The surface covered by this nanobody lies on an HTH LysR-type domain-containing protein from Gammaproteobacteria. It is built mainly from helices and an adjoining loop, with a hydrophobic patch set among charged and polar side chains.

Target sequence: MFLHGIEIKILTTKKQLEFLKLIVRDLETIDFRTLSIFVTTCRLMSLTRCADEMSLPKSTVSKAISKLEEHLQTRLLERSTRSIQMTEAGQVILGRAHKS

Starting nanobody sequence: QVQLVESGGGSVQAGGSLRLSCAASGSISRLRVLGWFRQAPGKEREGVAALFKRGDITYYADSVKGRFTVSLDNAKNTVYLQMNSLKPEDTALYYCAAARFWHLNLLAEKYYDYWGQGTQVTVSA

The two are predicted to dock like this:
């Protein structure tokens, strides 16, 4: 849970910890709107329900998540035809965003 | 949109060295991970080495650690695999691969978006 403590359930190599430090720093430069869309999508586990709740087009929700992923240079969500799941990086970012 | 072209393969005796090159061209501005894979006859393709451009983070299969070095020349958009102390077991078709995103395991081929055609490396006893 603790992003700054790098206390992830999976044993993390030194190289993975270096990357996680970089994505935390990059998170400080992303706009709040983009981050809010990500957090809401994760809470609802649905881009469509996020779009409905925030009164946005689904394409805007999708683009915001893609913008965040490009900014952080990693995938935060895995999308299948039936569902979405958070990646390990997605879980780290979600934990950090809740504390902000 | 992205083309990867490997070169530098060939035949060498055990204990020798080779340097593979992979030139990237096309829409390459968002390629952030570069990797080398290999496939020996009758075996599944396996990850050998990878480089995440940000922070110069490198990954190596245990079988090649200390012998192989992955590096990047940003000016030429070319990734290299320096292979030292080569063994007959290193004989394989070597592939360059590239990805837009970092992932926890950069030696897993499923995370790579683009692939080259491969270059043969043959190490004789």
């Amino acid at each position: 849970m603790f992003l700054h403590g790098i206390e992830i359930k999976i044993l993390t190599t030194k190289k993975q910890l270096e990357f996680l430090k970089l994505i935390v720093r990059d998170l400080e430069t992303i706009d709040f709107r983009t981050l809010s869309i990500f957090v809401t999508t994760c809470r609802l586990m649905s881009l469509t329900r996020c779009a409905d709740e925030m009164s946005l087009p689904k394409s805007t929700v999708s683009k915001a998540i893609s913008k965040l992923e490009e900014h952080l240079q990693t995938r935060l969500l895995e999308r299948s035809t039936r569902s979405i799941q958070m990646t390990e990086a997605g879980q780290v970012i979600l934990g950090r965003a809740h504390k902000s | 949109q992205v083309q990867l072209v490997e070169s530098g393969g060939g035949s060498v005796q055990a204990g020798g060295s080779l340097r593979l090159s992979c030139a990237a061209s096309g829409s390459i501005s968002r390629l952030r991970v570069l990797g080398w894979f290999r496939q020996a006859p009758g075996k599944e393709r396996e990850g050998v080495a990878a480089l995440f451009k940000r922070g110069d983070i490198t990954y190596y299969a245990d079988s090649v650690k200390g012998r192989f070095t992955v590096s990047l020349d940003n000016a030429k958009n070319t990734v290299y695999l320096q292979m030292n102390s080569l063994k007959p077991e290193d004989t394989a078709l070597y592939y360059c691969a590239a990805a837009r995103f970092w992932h926890l395991n950069l030696l897993a081929e499923k995370y790579y978006d683009y692939w080259g055609q491969g270059t043969q490396v043959t190490v004789s006893a």

Residues are numbered sequentially along each chain, without an antibody numbering scheme. All structures here are computed, and every verdict on binding is a prediction drawn from a modeled interface, with nothing measured.

In the starting model, R30 and R32 of the binder's CDR1 form salt bridges with target E70. In CDR2, F52 and I57 cover target F19, R54 pairs with target D26, and T58 makes a backbone hydrogen bond to target K15. CDR3 lays F101, W102 and H103 along the target loop from Q73 to R75, while L104 reaches target Q16 and E88. Each round makes substitutions in the parent sequence, the best binder design so far, and is judged against it.

Round 1 combines F101Y and W102R, and scores far below the parent sequence. F101 originally lies against target E69, E70 and the loop, while W102 meets target Q16 and F19. The variant has no dependable pose, so its new contacts are unknown. A charge beside F19 may be costly, but the two substitutions cannot be separated.

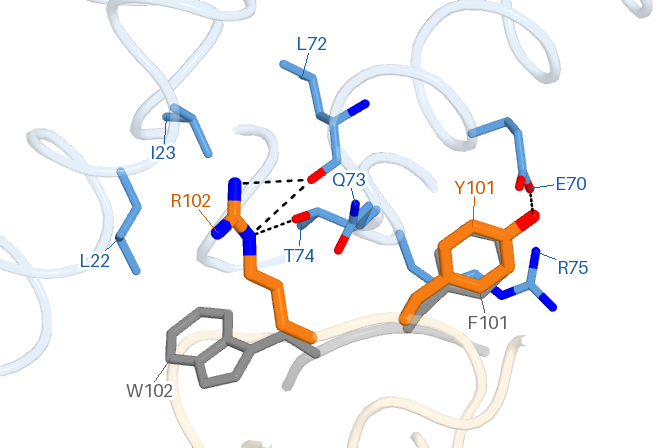
W102R and F101Y near target L22, E70 and L72 to R75, with old side chains gray, new ones orange and target residues blue. In every panel, a dashed line is a polar contact in that particular model; the text counts only contacts that most of the models share.

In round 2, T58N with F101Y is computed to be unfavorable. Y101 keeps most of the phenylalanine's contacts and adds a hydrogen bond to target E70, but leaves E69, and N58 loses the bond to target K15. A new hydrogen bond evidently need not repay what is given up alongside it.

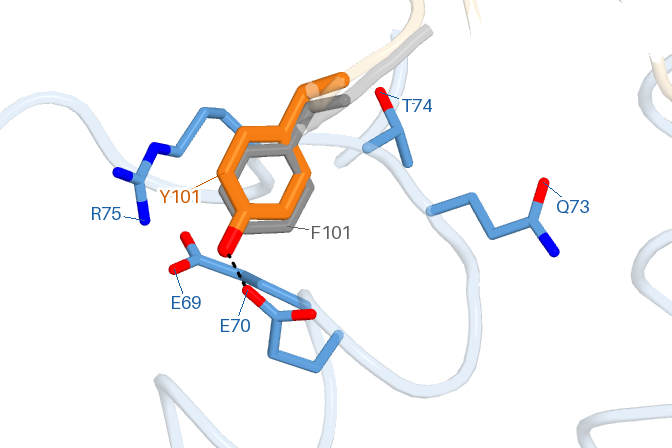
F101Y beside target E69, E70 and Q73 to R75.

Round 3 pairs W102R with L104F and ranks worse. Both original residues contact target Q16, and W102 also bonds to the loop backbone. The variant cannot be placed reliably, leaving open whether the added charge, the larger ring at 104 or both are responsible.

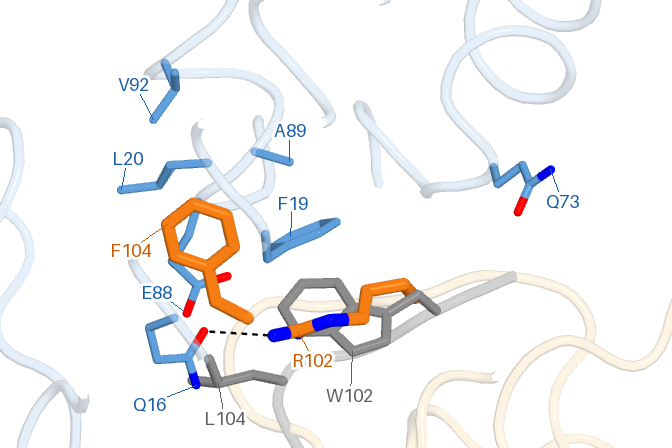
W102R and L104F with target Q16, F19, Q73 and E88.

I57E, Y59V and F101S make up round 4, which comes out far behind in the prediction. I57 normally rests on target K15 and F19, whereas Y59 only grazes the surface. No trustworthy pose emerges, though making both 57 and 101 polar plausibly removes nonpolar contact from two binder loops at once.

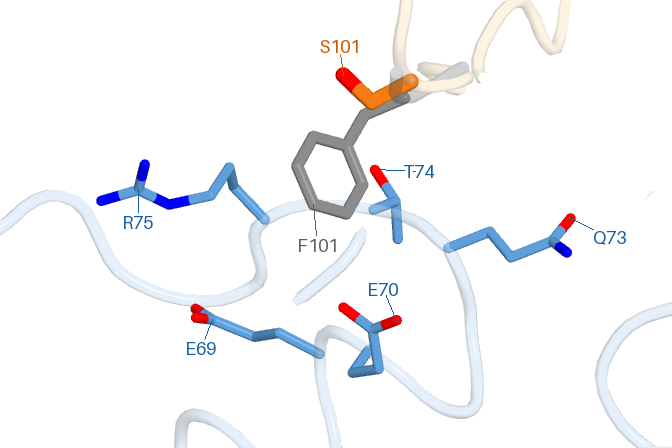
F101S with target E69, E70 and Q73 to R75.

Round 5, R32K with L104D, is predicted to be harmful. Lysine retains the charge that pairs with target E70 but lacks arginine's broad hydrogen-bonding group, and aspartate would bring a negative charge toward target E88. These remain inferences, since the variant's placement is uncertain.

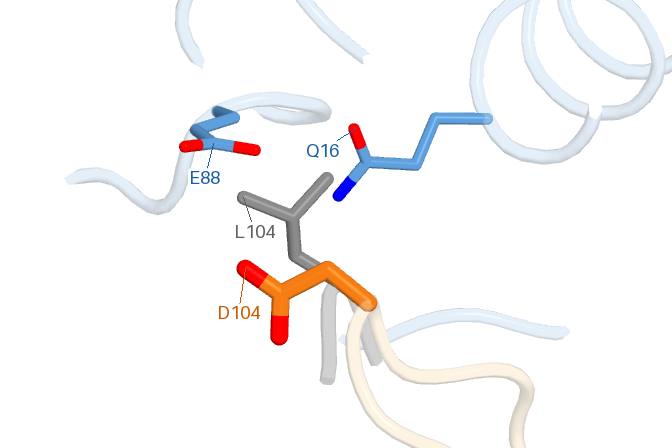
L104D beside target Q16 and E88.

Round 6 repeats R32K, now with L104I, and ranks far worse than the parent sequence. Both substitutions look conservative, yet the model no longer settles on a binding position. Isoleucine branches closer to the backbone and may fit differently against target Q16 and E88, although the shared R32K could contribute in both rounds.

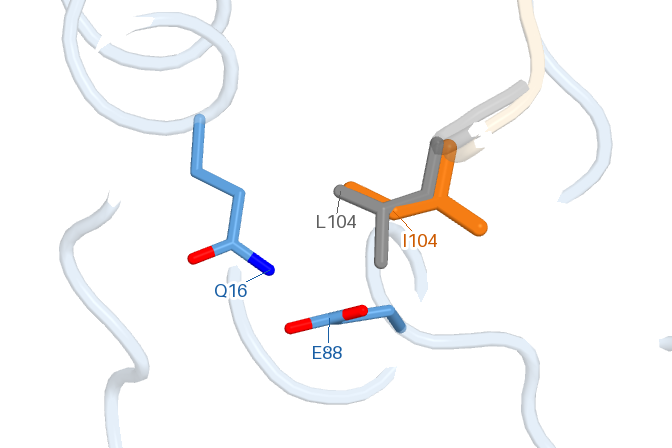
L104I beside target Q16 and E88.

With F52V and H103E, round 7 scores below the parent sequence. The F52 ring reaches target F19 and Q73, whereas the shorter valine makes no lasting contact. H103 leans on target R75, but glutamate only skims T74 and R75. An opposite charge nearby does not guarantee a salt bridge.

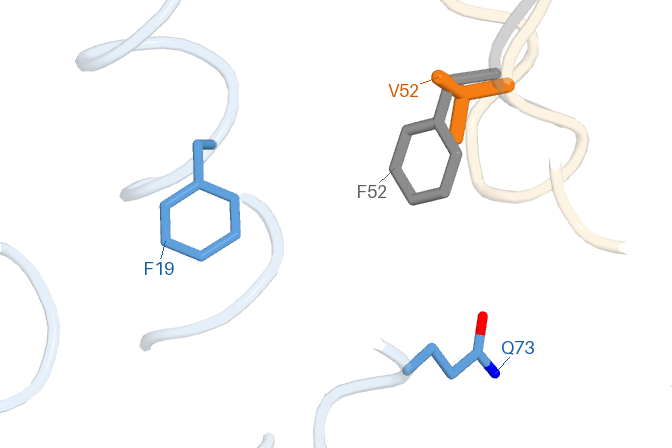
F52V with target F19 and Q73.

Round 8 joins F52V to R54F and is computed to be strongly unfavorable. Besides shortening residue 52, it removes the charge that binder R54 offers to target D26. Phenylalanine could in principle touch target L22, as arginine does, but cannot replace the salt bridge. Its actual contacts are unresolved.

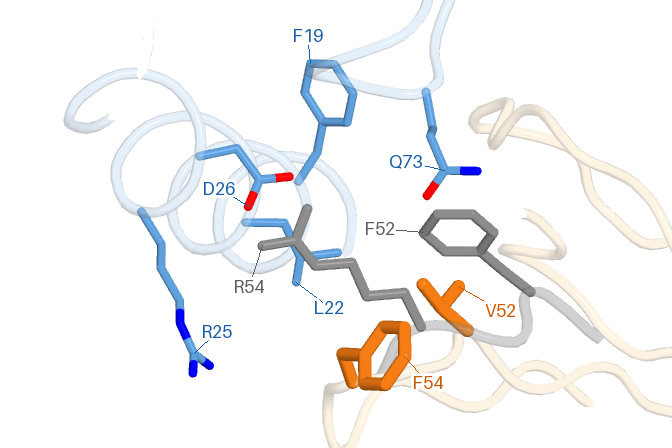
R54F and F52V among target F19, L22, R25, D26 and Q73.

In round 9, R54G and F101R come out far behind in the prediction. Glycine has no side chain to reach target L22 or D26, and arginine at 101 would face target R75 as well as the acidic E69 and E70. Either could hurt, and the pose is too doubtful to decide.

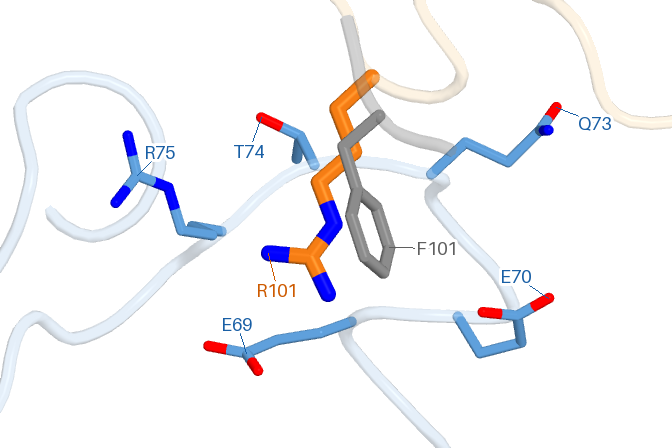
F101R near target E69, E70 and Q73 to R75.

Round 10 introduces F52R, R54N and Y59K, and scores far below the parent sequence. It trades a ring on target F19 for a charge, gives up the salt bridge to target D26, and puts lysine near target K15. Each is a plausible liability, though no reliable complex is obtained.

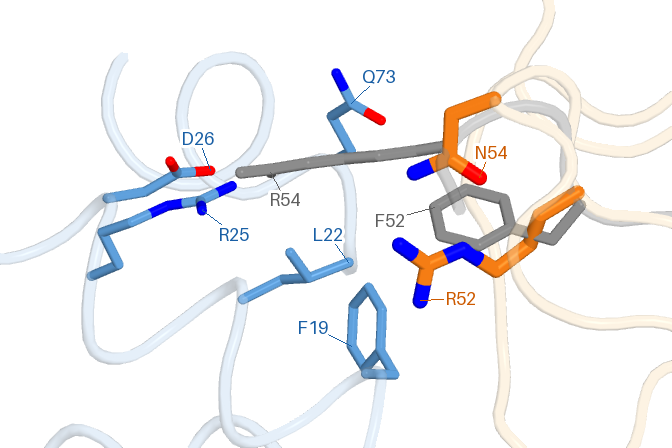
R54N and F52R, overlaid on the parent's pose, with target F19, L22, D26 and Q73.

F52S and T58A, in round 11, are predicted to be very harmful. The binding geometry is again unclear. Alanine can still make backbone hydrogen bonds, whereas serine cannot reproduce a ring's contact with target F19. Every replacement of F52 so far accompanies a loss, suggesting that the ring matters, although none is tested alone.

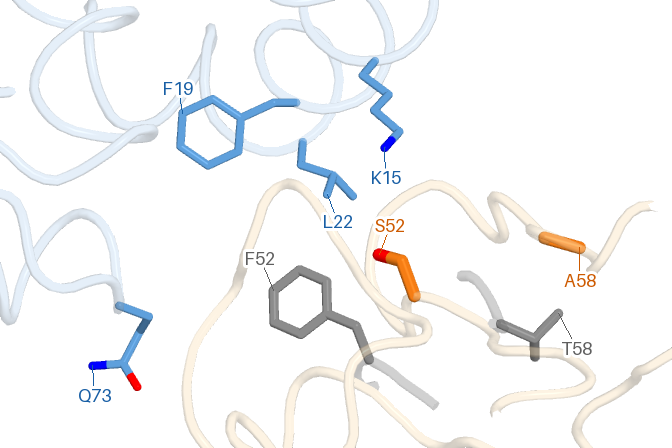
F52S and T58A with target K15, F19, L22 and Q73.

Round 12 brings together I28T, F101Y and W102K, and ranks worse. I28 has no stable target contact to lose, and the variant's own contacts cannot be assigned. Like arginine earlier, lysine at 102 may be a poor neighbor for target F19. The starting design remains the parent sequence.

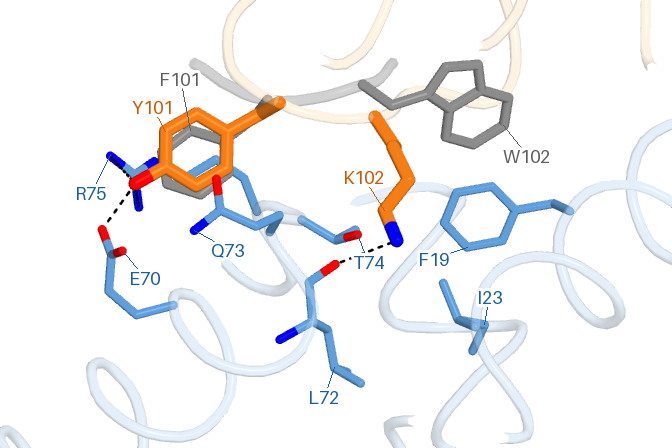
W102K and F101Y near target F19, E70 and L72 to R75.

Round 13 makes F101L, W102A and H103Y, and scores far above the parent sequence. L101 touches the same target residues as phenylalanine, so an aromatic ring is unnecessary there. A102 gives up target Q16 but still meets F19, and its backbone now bonds to the backbones of target Q73 and R75, where tryptophan bonded to Q73 and T74. Y103 keeps the contact with target R75, extends to T87 and E78, and hydrogen-bonds to E78.

Elsewhere, binder R54 fits more closely against target D26 and bonds to the backbone of target L72, while I57 gains target L22. One reading is that a small, uncharged residue at 102 lets CDR3 settle along the target loop as tyrosine widens the footprint. The credit belongs to the three substitutions together, and all are carried forward.

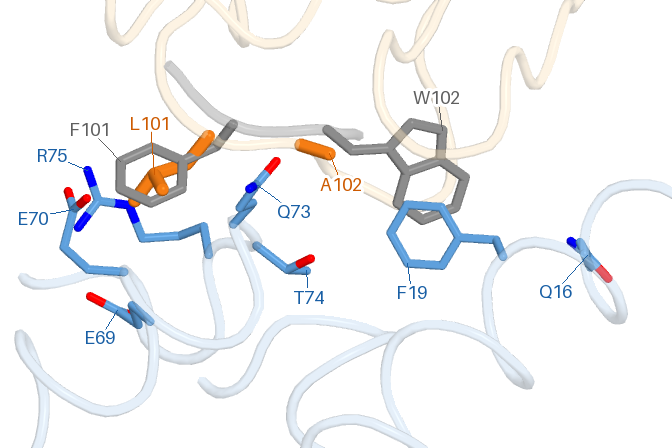
F101L and W102A with target Q16, F19, E69, E70 and Q73 to R75.

In round 14, D56G with Y111H is computed to be favorable. Residue 56 has no persistent target contact before or after, and histidine drops the faint contact of Y111 with target E78. Binder Y59, however, now bonds to the backbone of target K15 and rests on Q16, while I57 leaves target L22. The benefit may be indirect, perhaps through glycine letting CDR2 adjust. Both substitutions enter the parent sequence.

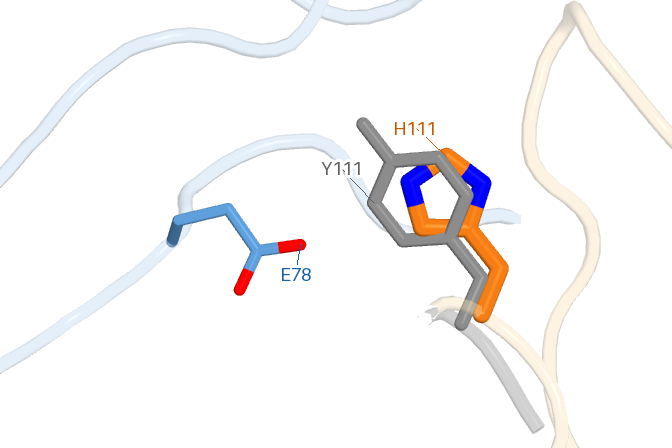
Y111H near target E78.

Round 15, G55T with L104V, comes out behind in the prediction. T55 makes firmer contact with target L22, but neighboring R54 loses its contacts there and its close fit against target D26. V104 retains target Q16, F19, L20 and E88 and adds A89, yet loses the backbone hydrogen bond to Q16. The new contacts appear to come at the expense of more useful ones.

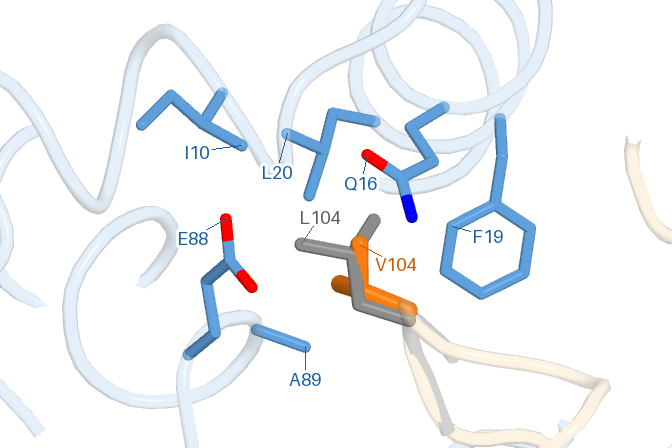
L104V among target I10, Q16, F19, L20, E88 and A89.

R32W, R54Q and G55L, in round 16, rank far worse. The two arginines supply salt bridges to target E70 and D26, and neither replacement is charged. Leucine also adds bulk near target L22. Lost charge pairing is a reasonable explanation, though the model offers no firm pose to check it against.

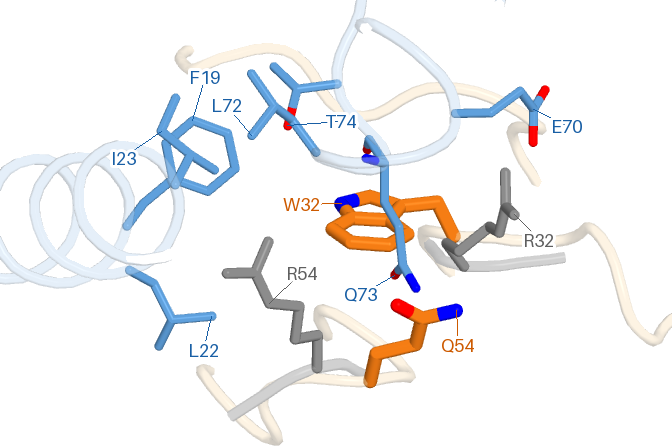
R54Q and R32W, overlaid on the parent's pose, near target F19, L22, E70 and Q73.

Round 17 combines R30H, I57D and Y103I, and is predicted to be very harmful. In the parent sequence, R30 pairs with target E70, I57 lies on target E18 and F19, and Y103 bonds to target E78. Aspartate seems ill suited to an acidic and aromatic patch, but three substitutions and an uncertain pose prevent assigning blame.

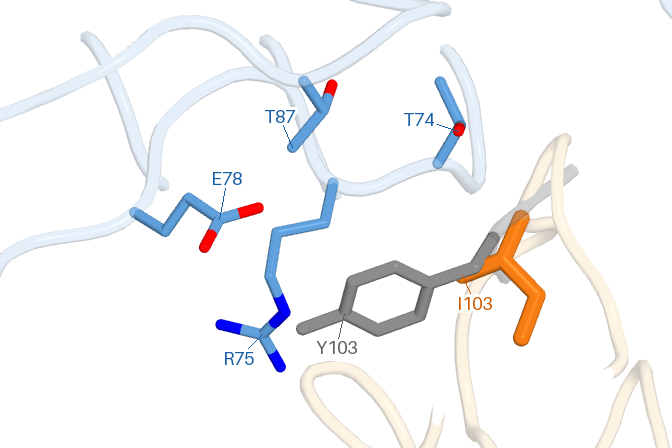
Y103I with target T74, R75, E78 and T87.

In round 18, R32Y and Y103I score below the parent sequence. Y32 still meets target E70 and Q73, with a hydrogen bond in place of the salt bridge. I103 loses target E78 and T87 and only brushes F19 and R75. Binder R100 no longer sits near the like charge of target R75, but any relief is apparently too small to compensate.

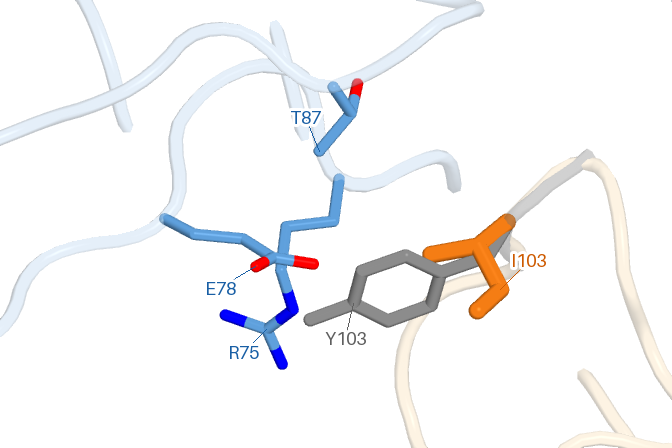
Y103I beside target R75, E78 and T87.

Round 19 pairs T58D with Y59F and comes out ahead in the prediction. T58 hardly reaches target K15 in this parent sequence, whereas aspartate forms a salt bridge with it. F59 stays against target K15 and Q16 without tyrosine's hydrogen bond, and R54 loses its bonds to the backbones of target L22 and L72. The new charge pair plausibly outweighs these losses, and both substitutions are kept.

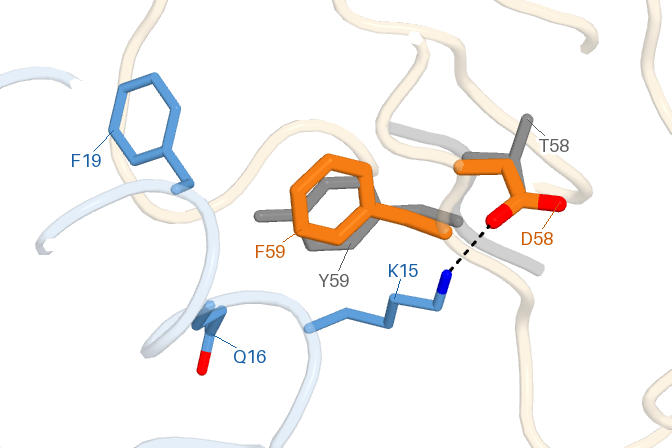
Y59F and T58D with target K15, Q16 and F19.

The best design overall is that of round 19. It carries D56G, T58D, Y59F, F101L, W102A, H103Y and Y111H, ranks far better than the starting nanobody, and has a confidently predicted interface.

Final nanobody sequence: QVQLVESGGGSVQAGGSLRLSCAASGSISRLRVLGWFRQAPGKEREGVAALFKRGGIDFYADSVKGRFTVSLDNAKNTVYLQMNSLKPEDTALYYCAAARLAYLNLLAEKHYDYWGQGTQVTVSA

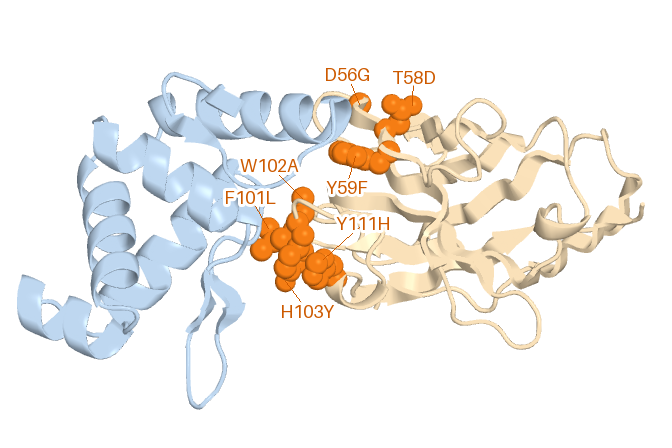
The whole final complex, with the target pale blue, the binder pale orange and side chains that differ from the start as orange spheres.

Against this target, the predictions favor a CDR3 that pairs backbone to backbone with the Q73 to R75 loop. The preferred combination has a nonpolar leucine at 101, a small alanine at 102, and a tyrosine at 103 that can reach and hydrogen-bond to target E78. Leucine at 104 covers target Q16, F19, L20 and E88. In CDR2, they favor hydrophobic F52 and I57 over target F19, with a ring at 59 against target K15 and Q16. Complementary charges surround these contacts: R30 and R32 for target E70, R54 for target D26, and D58 for target K15.

The predictions disfavor designs that shrink or charge residue 52, put an acid at 57 or a positive charge at 102, give up the salt-bridging arginines, or replace L104. Tyrosine, serine or arginine at 101, and glutamate or isoleucine at 103, also appear only in designs that rank worse. Because every round changes several residues, these preferences are best supported as combinations, and most persuasive where the same pattern recurs.